Minibinder changes against a Dacrymycetaceae glyoxalase-family protein

The target is a glyoxalase/fosfomycin resistance/dioxygenase domain-containing protein from Dacrymycetaceae, and the sequence used may be one domain of it. Its binding site takes in a strand near the N-terminus and a neighbouring surface of aromatic, methionine and charged side chains.

Target sequence: MSTLVVYLPCNDVEATCKWYSDVLGFKSDPKMHYPGMFEHIYLDGPDARSSRTQFMLRSYPRAEKGETVPPGTKPPPQKLFFDITDKAKGKETVDERYQQIKARMESGLTVDLKDPPKDEVGAGYRSFELLDPNGHELAFFVWL

Starting binder, 63 residues: MDTPEAREFMRKVLLDRSDGDEAMAEKALRAMDIADKELGPNYTVIFIFDENGKLVDAVLKPN

The two are predicted to dock like this:
Amino acid sequence: MSTLVVYLPCNDVEATCKWYSDVLGFKSDPKMHYPGMFEHIYLDGPDARSSRTQFMLRSYPRAEKGETVPPGTKPPPQKLFFDITDKAKGKETVDERYQQIKARMESGLTVDLKDPPKDEVGAGYRSFELLDPNGHELAFFVWL
Amino acid sequence: MDTPEAREFMRKVLLDRSDGDEAMAEKALRAMDIADKELGPNYTVIFIFDENGKLVDAVLKPN
């Protein structure tokens, strides 16, 4: 099974990396750290090569190329889906993930966390969503 | 890529992640170059890794 890694544009790579670490528990891959421009992050496993969930972060806009956008312009939003189905735990896996994020919000972190997990009976999954600081939508789901 | 230094850094990273496959590293780097120039509504890159974590493809994805 192949792993797909999305190249994510970010207004502030370091702040984005910290947010993903603080809120979602992502780790940084030290081999791909390039200050202010690139960061590689992964969620699962002991290293990036063993993780199913990874992103390559890059700066937006690219100031050193003279790129300009209106002030406050967010990068083009991505919609990212995370299948976290665990047959041993069933649908409660997504509820546990939601509660972990809520607990981190209660420690003072700013998170645009949407409604609690709910079943989408006709589509056969249970999910919740949140936005990252760049406006990218993150949907965590389990198959029912 | 933004600078020659950043580009060389990324080339080395992609070469390492492709287990020394220079053609694959260059393909991935070119995909990133295109996505970087088309930032905004057009494209990003999807890096594709096999079961062993080896980079085996990089494709452009419309945003």

The binder's strand pairs with the target strand running from Thr3 to Tyr7. Its first helix lies against target Met32, Tyr34, Met37 and Phe38, and its second meets target Tyr7, Arg58 and Arg62. All structures and binding effects described here are inferred by computation rather than observed. Each mutant is made from the running best, initially the starting binder, and compared with it.

1. With isoleucine 46 to serine and lysine 54 to glutamate in place, predicted binding falls. Beforehand, binder Ile46 in the strand rests against target Leu4, and binder Lys54 in a loop grazes target Arg49. The mutant cannot be placed reliably on the target, so its contacts are unknown. Losing a hydrophobic strand residue is a plausible cause, but the two changes are not separated. Neither is kept.

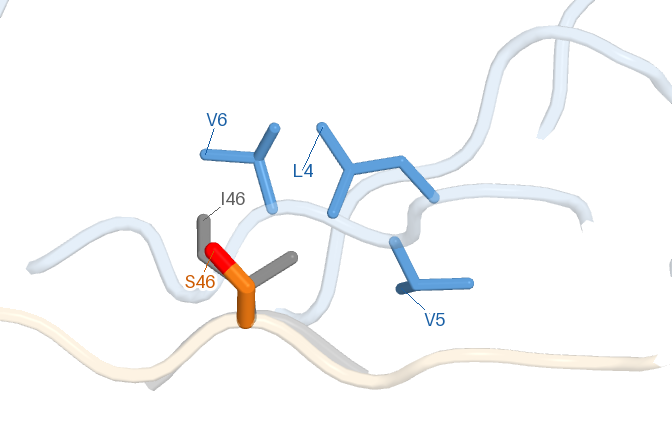
Isoleucine 46 to serine beside target Leu4, Val5 and Val6, with the old side chain gray, the new one orange and target residues blue. Throughout, dashed lines are the polar contacts of just the one model drawn; some don't hold up in repeat predictions, and the text doesn't count them.

2. The interaction between the target and the variant carrying threonine 3 to asparagine and alanine 6 to phenylalanine is predicted to benefit. Binder loop position 3 stays marginal. In the first helix, Ala6 meets target Tyr34 and Met37, whereas Phe6 also reaches target Phe38 and Arg58. The ring may fill space among these large side chains, although the credit belongs to the pair. Some contacts disappear, including the salt bridge from binder Asp2 to target Arg62. Both changes are carried forward.

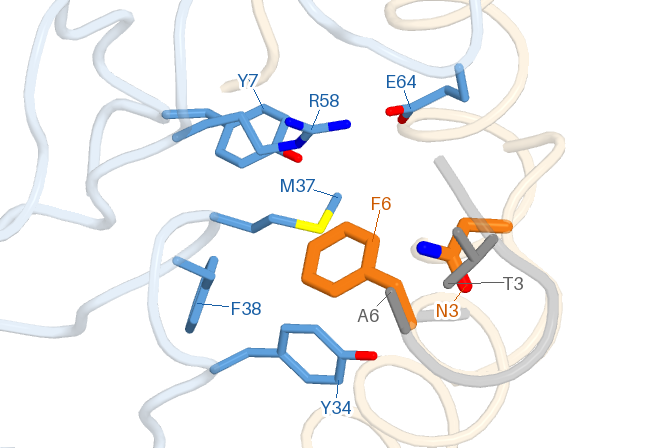
Alanine 6 to phenylalanine and threonine 3 to asparagine, with target Tyr34, Met37, Phe38, Arg58 and Glu64.

3. For the variant with arginine 17 to serine and methionine 32 to phenylalanine, affinity is estimated to be far lower than that of the running best. Binder Arg17 in the first helix lies against target Met32, while the binder's own Met32 in the second helix touches target Tyr7. The mutant has no dependable modelled position. Lost arginine packing or crowding by the rigid ring could be responsible, and both changes are dropped.

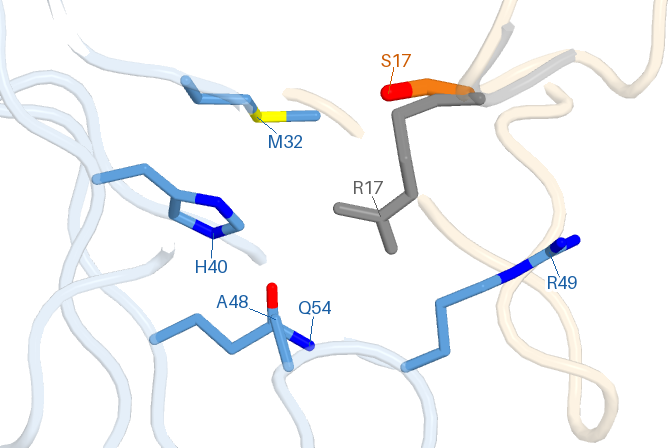
Arginine 17 to serine, with target Met32, His40 and Arg49.

4. Once lysine 37 to glutamate is in the sequence, affinity is expected to be about the same. This second-helix residue trades a glancing contact with target Lys65 for one with target Arg62, and binder Ala35 loses its backbone hydrogen bond to that arginine. The position seems too peripheral for a complementary charge to help. Lysine stays.

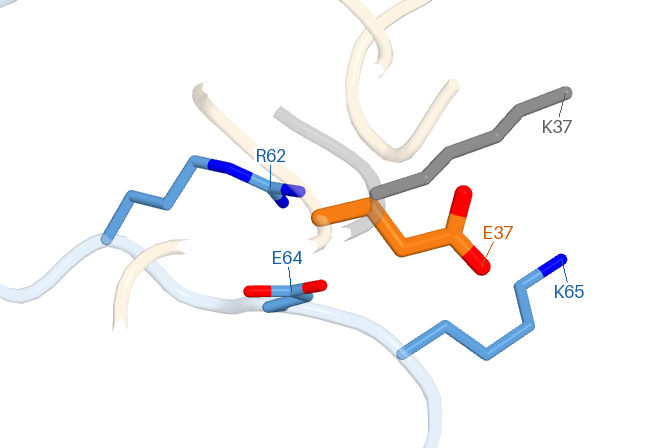
Lysine 37 to glutamate, with target Arg62, Glu64 and Lys65.

5. Valine 45 to leucine, binder against the target: a predicted improvement on the running best. Both strand residues hydrogen-bond to target Tyr7 backbone to backbone and lie against it. Binder Ala35 now also meets that tyrosine and binder Phe49 reaches target Met56, while binder Thr44 and Asn63 lose hydrogen bonds to the target. The slightly longer side chain may seat the hydrophobic surfaces more closely. Leucine is carried forward.

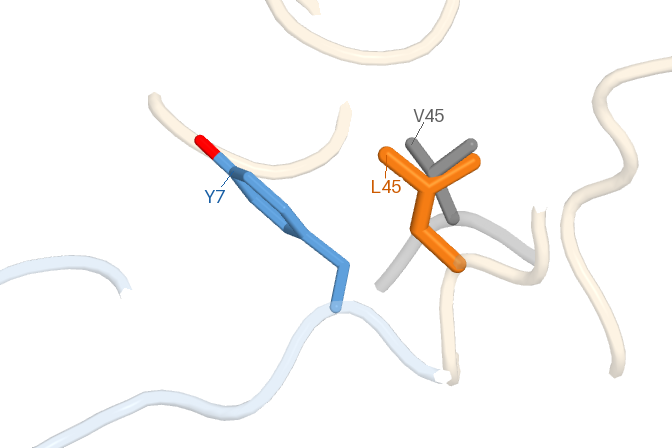
Valine 45 to leucine beside target Tyr7.

6. The change considered here is phenylalanine 47 to tryptophan: modelled binding worsens greatly. This strand position keeps its backbone pairing with target Val5 and its contact with target Met56, but the new ring leans on target Val5 and leaves target Tyr7. The larger indole probably cannot sit where the phenyl ring does. Phenylalanine stays.

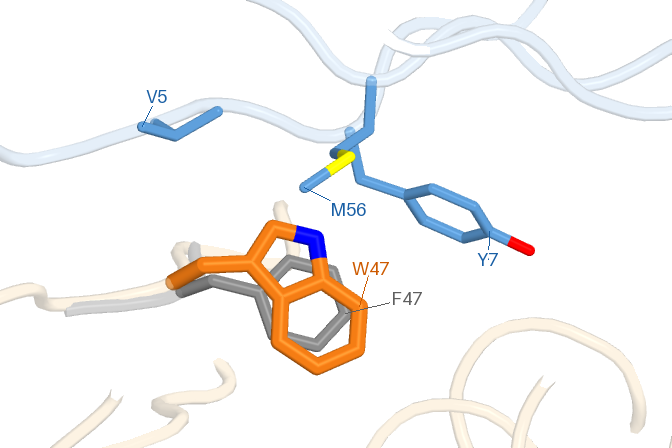
Phenylalanine 47 to tryptophan, with target Val5, Tyr7 and Met56.

7. With phenylalanine 49 to arginine in place, computed binding falls. The new arginine keeps the backbone pairing with target Thr3 and the contact with target Val5, but loses target Met56. It adds hydrogen bonds to target Thr3 and to the backbone of target Ala48, Arg49 and Ser51. These apparently do not repay the cost of replacing a hydrophobic ring with a positive charge near a target arginine. The change is dropped.

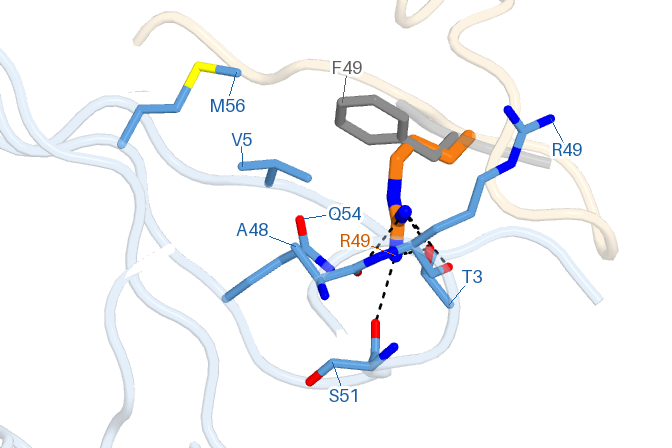
Phenylalanine 49 to arginine, with target Thr3, Val5, Ala48, Arg49, Ser51 and Met56.

8. The interaction between the target and the proline 41 to lysine variant is predicted to benefit. Binder Pro41, in the loop before the strand, rests on target Pro76, which the lysine only brushes. Elsewhere, binder Arg17 gains a salt bridge with target Asp29, and binder Thr44 a hydrogen bond to target Gln78. The effect is probably indirect, with the loop freer to adjust without proline. Lysine is carried forward.

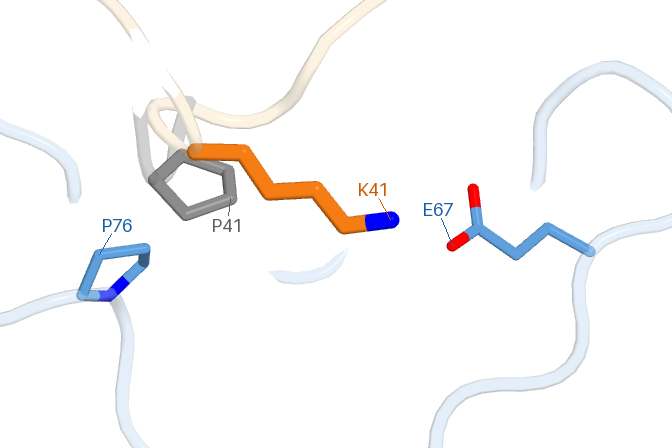
Proline 41 to lysine, with target Glu67 and Pro76.

9. The aspartate 19 to glutamate variant's affinity for the target is estimated to be close to that of the running best. Binder Asp19 sits in a loop just within reach of target Arg49, and glutamate makes no lasting contact. The charge is conserved and there appears to be little to lose. Aspartate stays.

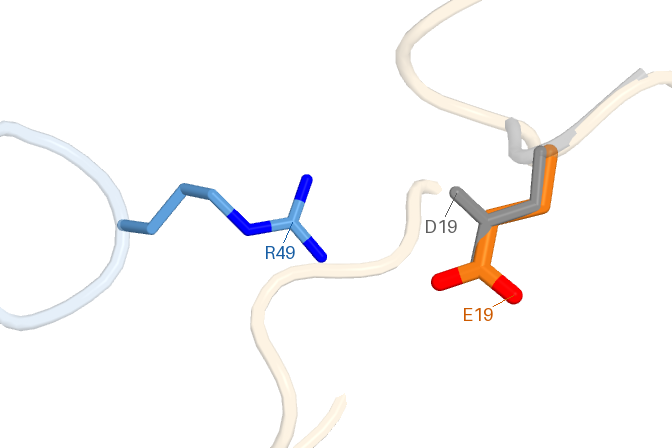
Aspartate 19 to glutamate, with target Arg49.

10. Once lysine 37 to glutamate and isoleucine 48 to valine are in the sequence, affinity is expected to be essentially unchanged. Binder position 37 goes from no stable contact to skimming target Arg62 and Lys65. In the strand, binder Val48 settles against target Leu4, which Ile48 only grazes. Taken with mutant 4, this suggests that both changes are tolerated without helping. Neither is kept.

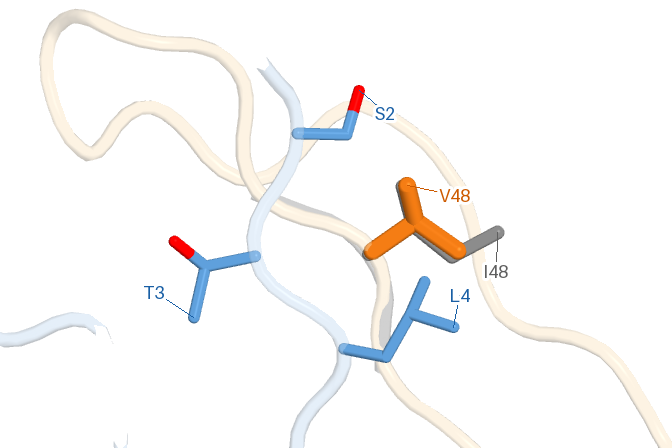
Isoleucine 48 to valine, with target Ser2, Thr3 and Leu4.

11. Leucine 39 to aspartate, binder against the target: no appreciable predicted change from the running best. Binder Leu39 lies in a loop against target Tyr60 and Arg62. Aspartate covers target Tyr60 through Ala63, hydrogen-bonds to that backbone and forms a salt bridge with target Arg62. However, binder Arg17 loses its bridge to target Asp29, and binder Phe49 leaves target Met56. Those losses, and the cost of stripping water from a carboxylate, may cancel the gains. Leucine stays.

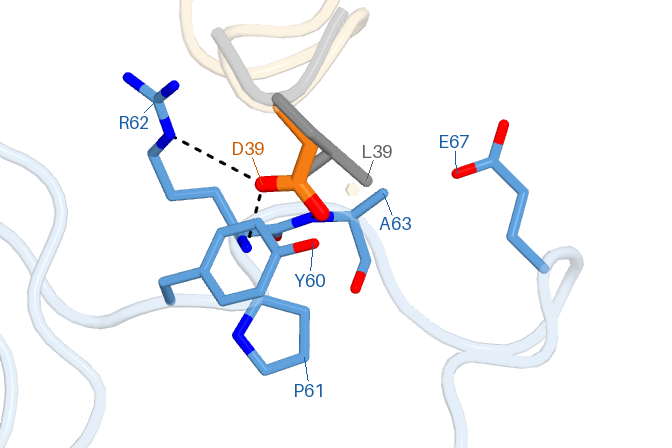
Leucine 39 to aspartate, with target Tyr60, Pro61, Arg62 and Ala63.

12. The changes considered here are aspartate 2 to serine and phenylalanine 6 to alanine: predicted binding worsens. Binder Ser2 hydrogen-bonds to the backbone of target Glu64, a residue the aspartate hardly reaches. Binder Ala6 keeps target Tyr34 and Met37 but gives up Phe38 and Arg58. Together with mutant 2, this points to a useful ring at position 6, although neither mutant isolates it. Both changes are dropped.

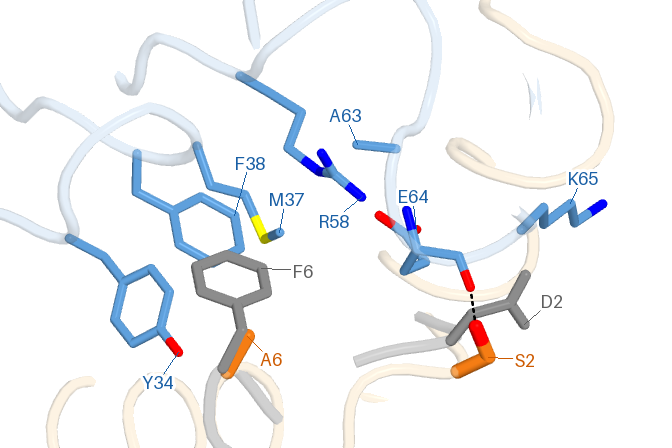
Phenylalanine 6 to alanine and aspartate 2 to serine, with target Tyr34, Met37, Phe38, Arg58 and Glu64.

13. With threonine 44 to tyrosine and isoleucine 46 to phenylalanine in place, modelled binding falls. Binder Tyr44 still touches target Gln78 but lacks threonine's hydrogen bond to it. Binder Phe46 keeps target Leu4 and adds Val6. The lost bond may matter, as may replacing two beta-branched residues well suited to a strand, and the salt bridge to target Asp29 also goes. Neither change is kept.

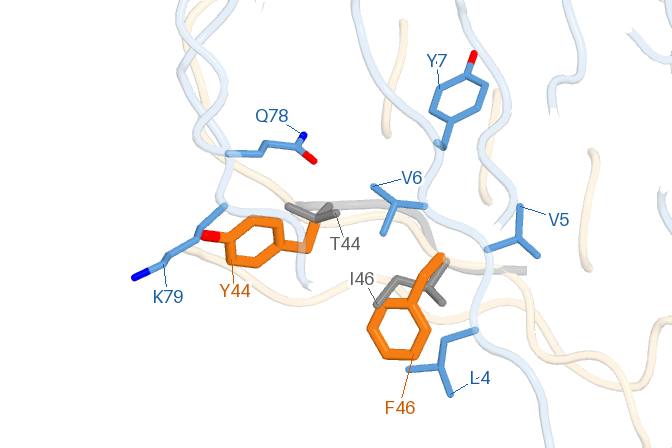
Isoleucine 46 to phenylalanine and threonine 44 to tyrosine, with target Leu4, Val6 and Gln78.

14. The interaction between the target and the leucine 45 to phenylalanine variant is predicted to suffer badly. Like leucine, the new residue pairs with the backbone of target Tyr7 and lies against it, and binder Thr44 gains contact with target Val6. The contacts do not explain the result, though a rigid ring may fit this space poorly. Leucine stays.

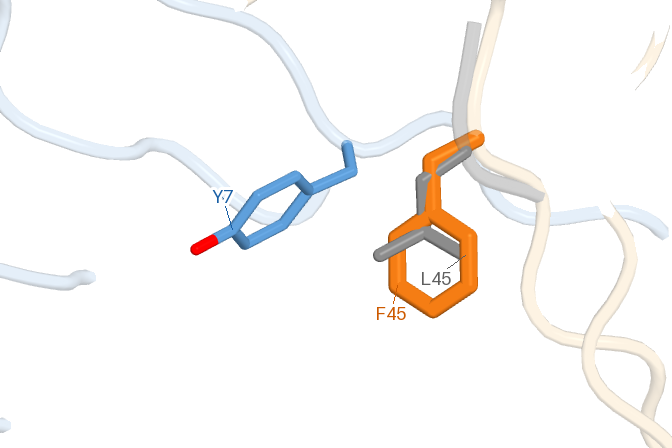
Leucine 45 to phenylalanine beside target Tyr7.

15. The glycine 40 to isoleucine variant's affinity for the target is estimated to be far lower than that of the running best. Binder Gly40 scarcely meets target Pro76, whereas isoleucine presses against target Pro9 and Pro76. Neighbouring binder Leu39 loses target Tyr60, and the salt bridge to target Asp29 breaks. Glycine probably permits a loop shape or close approach that a branched side chain prevents, and it is retained.

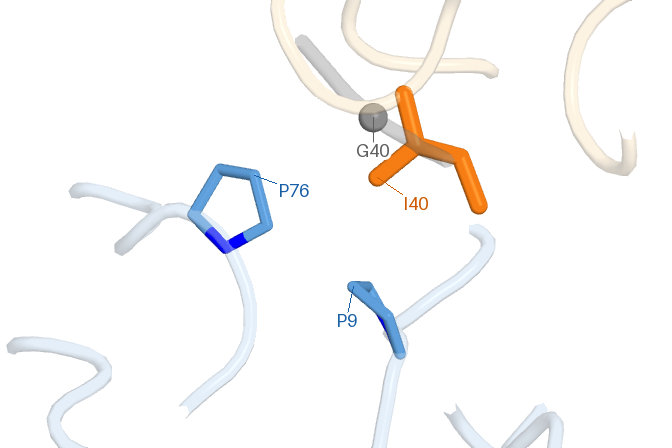
Glycine 40 to isoleucine, with target Pro9 and Pro76.

16. Once aspartate 36 to glutamine and lysine 37 to isoleucine are in the sequence, affinity is expected to be much lower. Binder Asp36 in the second helix hydrogen-bonds to target Tyr7 and forms salt bridges with target Arg58 and Arg62. Neutral glutamine makes none of these bonds, while binder position 37 remains marginal. Binder Ala35 and Leu39 also lose target Tyr7 and Tyr60, respectively. The missing carboxylate is the likelier cause, though isoleucine may contribute. Both changes are dropped.

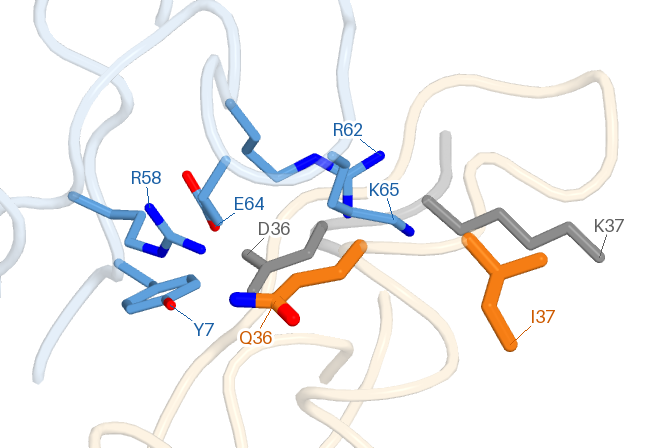
Aspartate 36 to glutamine and lysine 37 to isoleucine, with target Tyr7, Arg58, Arg62 and Lys65.

17. Phenylalanine 47 to tyrosine, binder against the target: a predicted regression from the running best. Backbone pairing with target Val5 and contact with target Met56 survive, but the ring leaves target Tyr7, as tryptophan does. The added hydroxyl gains no hydrogen bond to the target and may be awkward in a snug, largely nonpolar space. Phenylalanine stays.

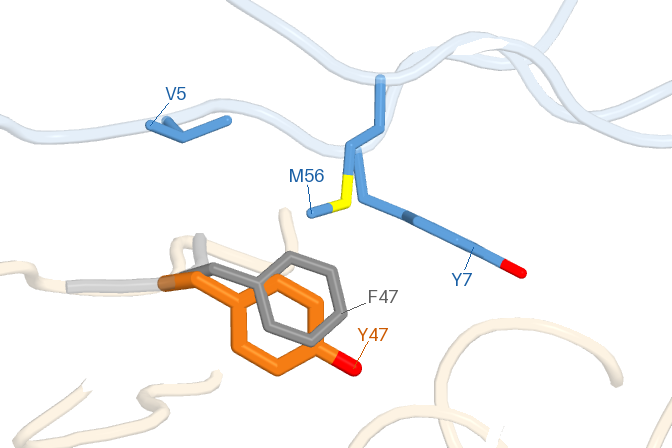
Phenylalanine 47 to tyrosine, with target Val5, Tyr7 and Met56.

18. The change considered here is leucine 45 to tryptophan: computed binding worsens sharply. Binder Leu45 pairs with and rests on target Tyr7, but no trustworthy arrangement emerges for the mutant. With valine and phenylalanine also behind leucine, the position seems to suit a medium-sized aliphatic side chain and to lack room for a ring. The change is dropped.

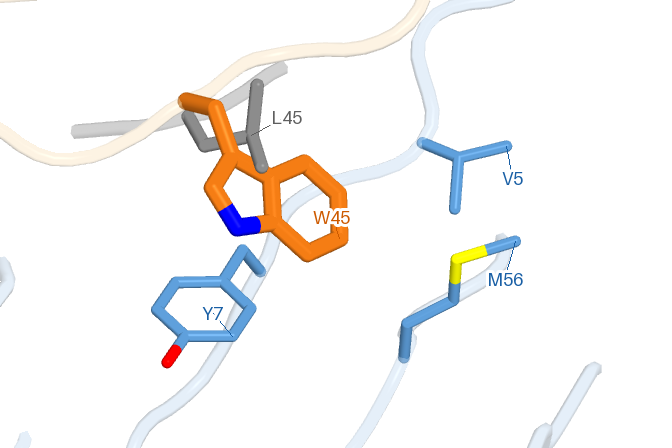
Leucine 45 to tryptophan, with target Val5, Tyr7 and Met56.

19. With methionine 10 to valine in place, predicted binding falls. Binder Met10 reaches from the first helix to target Phe38, whereas valine has no persistent target contact. It is probably too short, and its beta branching is also less suited to a helix. Methionine stays.

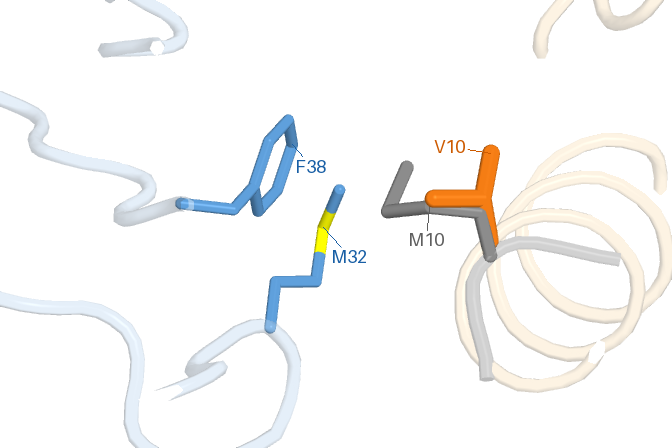
Methionine 10 to valine, with target Met32 and Phe38.

The best design overall is mutant 8, which carries threonine 3 to asparagine, alanine 6 to phenylalanine, proline 41 to lysine and valine 45 to leucine. It is predicted to bind far better than the starting binder, and its interface is modelled with confidence.

Final sequence: MDNPEFREFMRKVLLDRSDGDEAMAEKALRAMDIADKELGKNYTLIFIFDENGKLVDAVLKPN

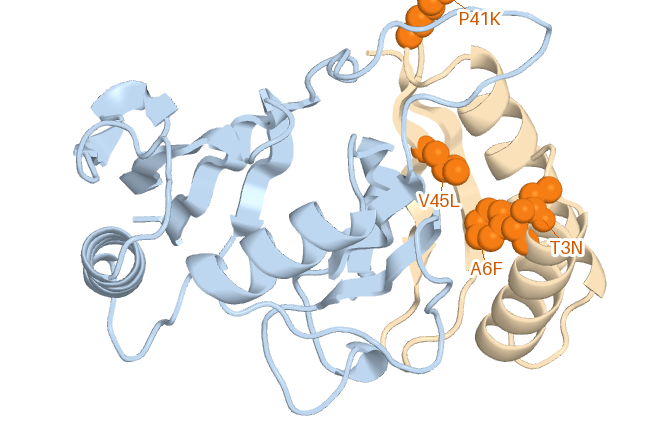
The whole final complex, with the target pale blue, the binder pale orange and the side chains that differ from the start as orange spheres.

The predictions favor a binder strand whose positions 45, 47 and 49 pair with the backbone of target Tyr7, Val5 and Thr3, while their hydrophobic side chains cover target Tyr7, Val5 and Met56. Of the residues tried, leucine does best at 45 and phenylalanine at 47 and 49. Binder Thr44 and Ile46, facing target Gln78 and Leu4, are together preferred over an aromatic pair.

In the helices, the favored design has an aromatic ring at 6 and a long hydrophobic side chain at 10, both reaching target Phe38, and a carboxylate at 36 for target Tyr7, Arg58 and Arg62. The evidence for 6 and 36 comes from paired changes, as does the case for keeping binder Arg17 and Met32. The loop before the strand does better with glycine at 40 and with lysine in place of proline at 41. Binder positions 19, 37, 39 and 48 each accept a substitution with little predicted effect.

The predictions argue against rings at 45, a larger or hydroxylated ring at 47, arginine at 49, bulk at 40, a short branched residue at 10 and, probably, removing the charge at 36. Added contacts alone are a poor guide here, since new hydrogen bonds from positions 39 and 49 bring no predicted gain.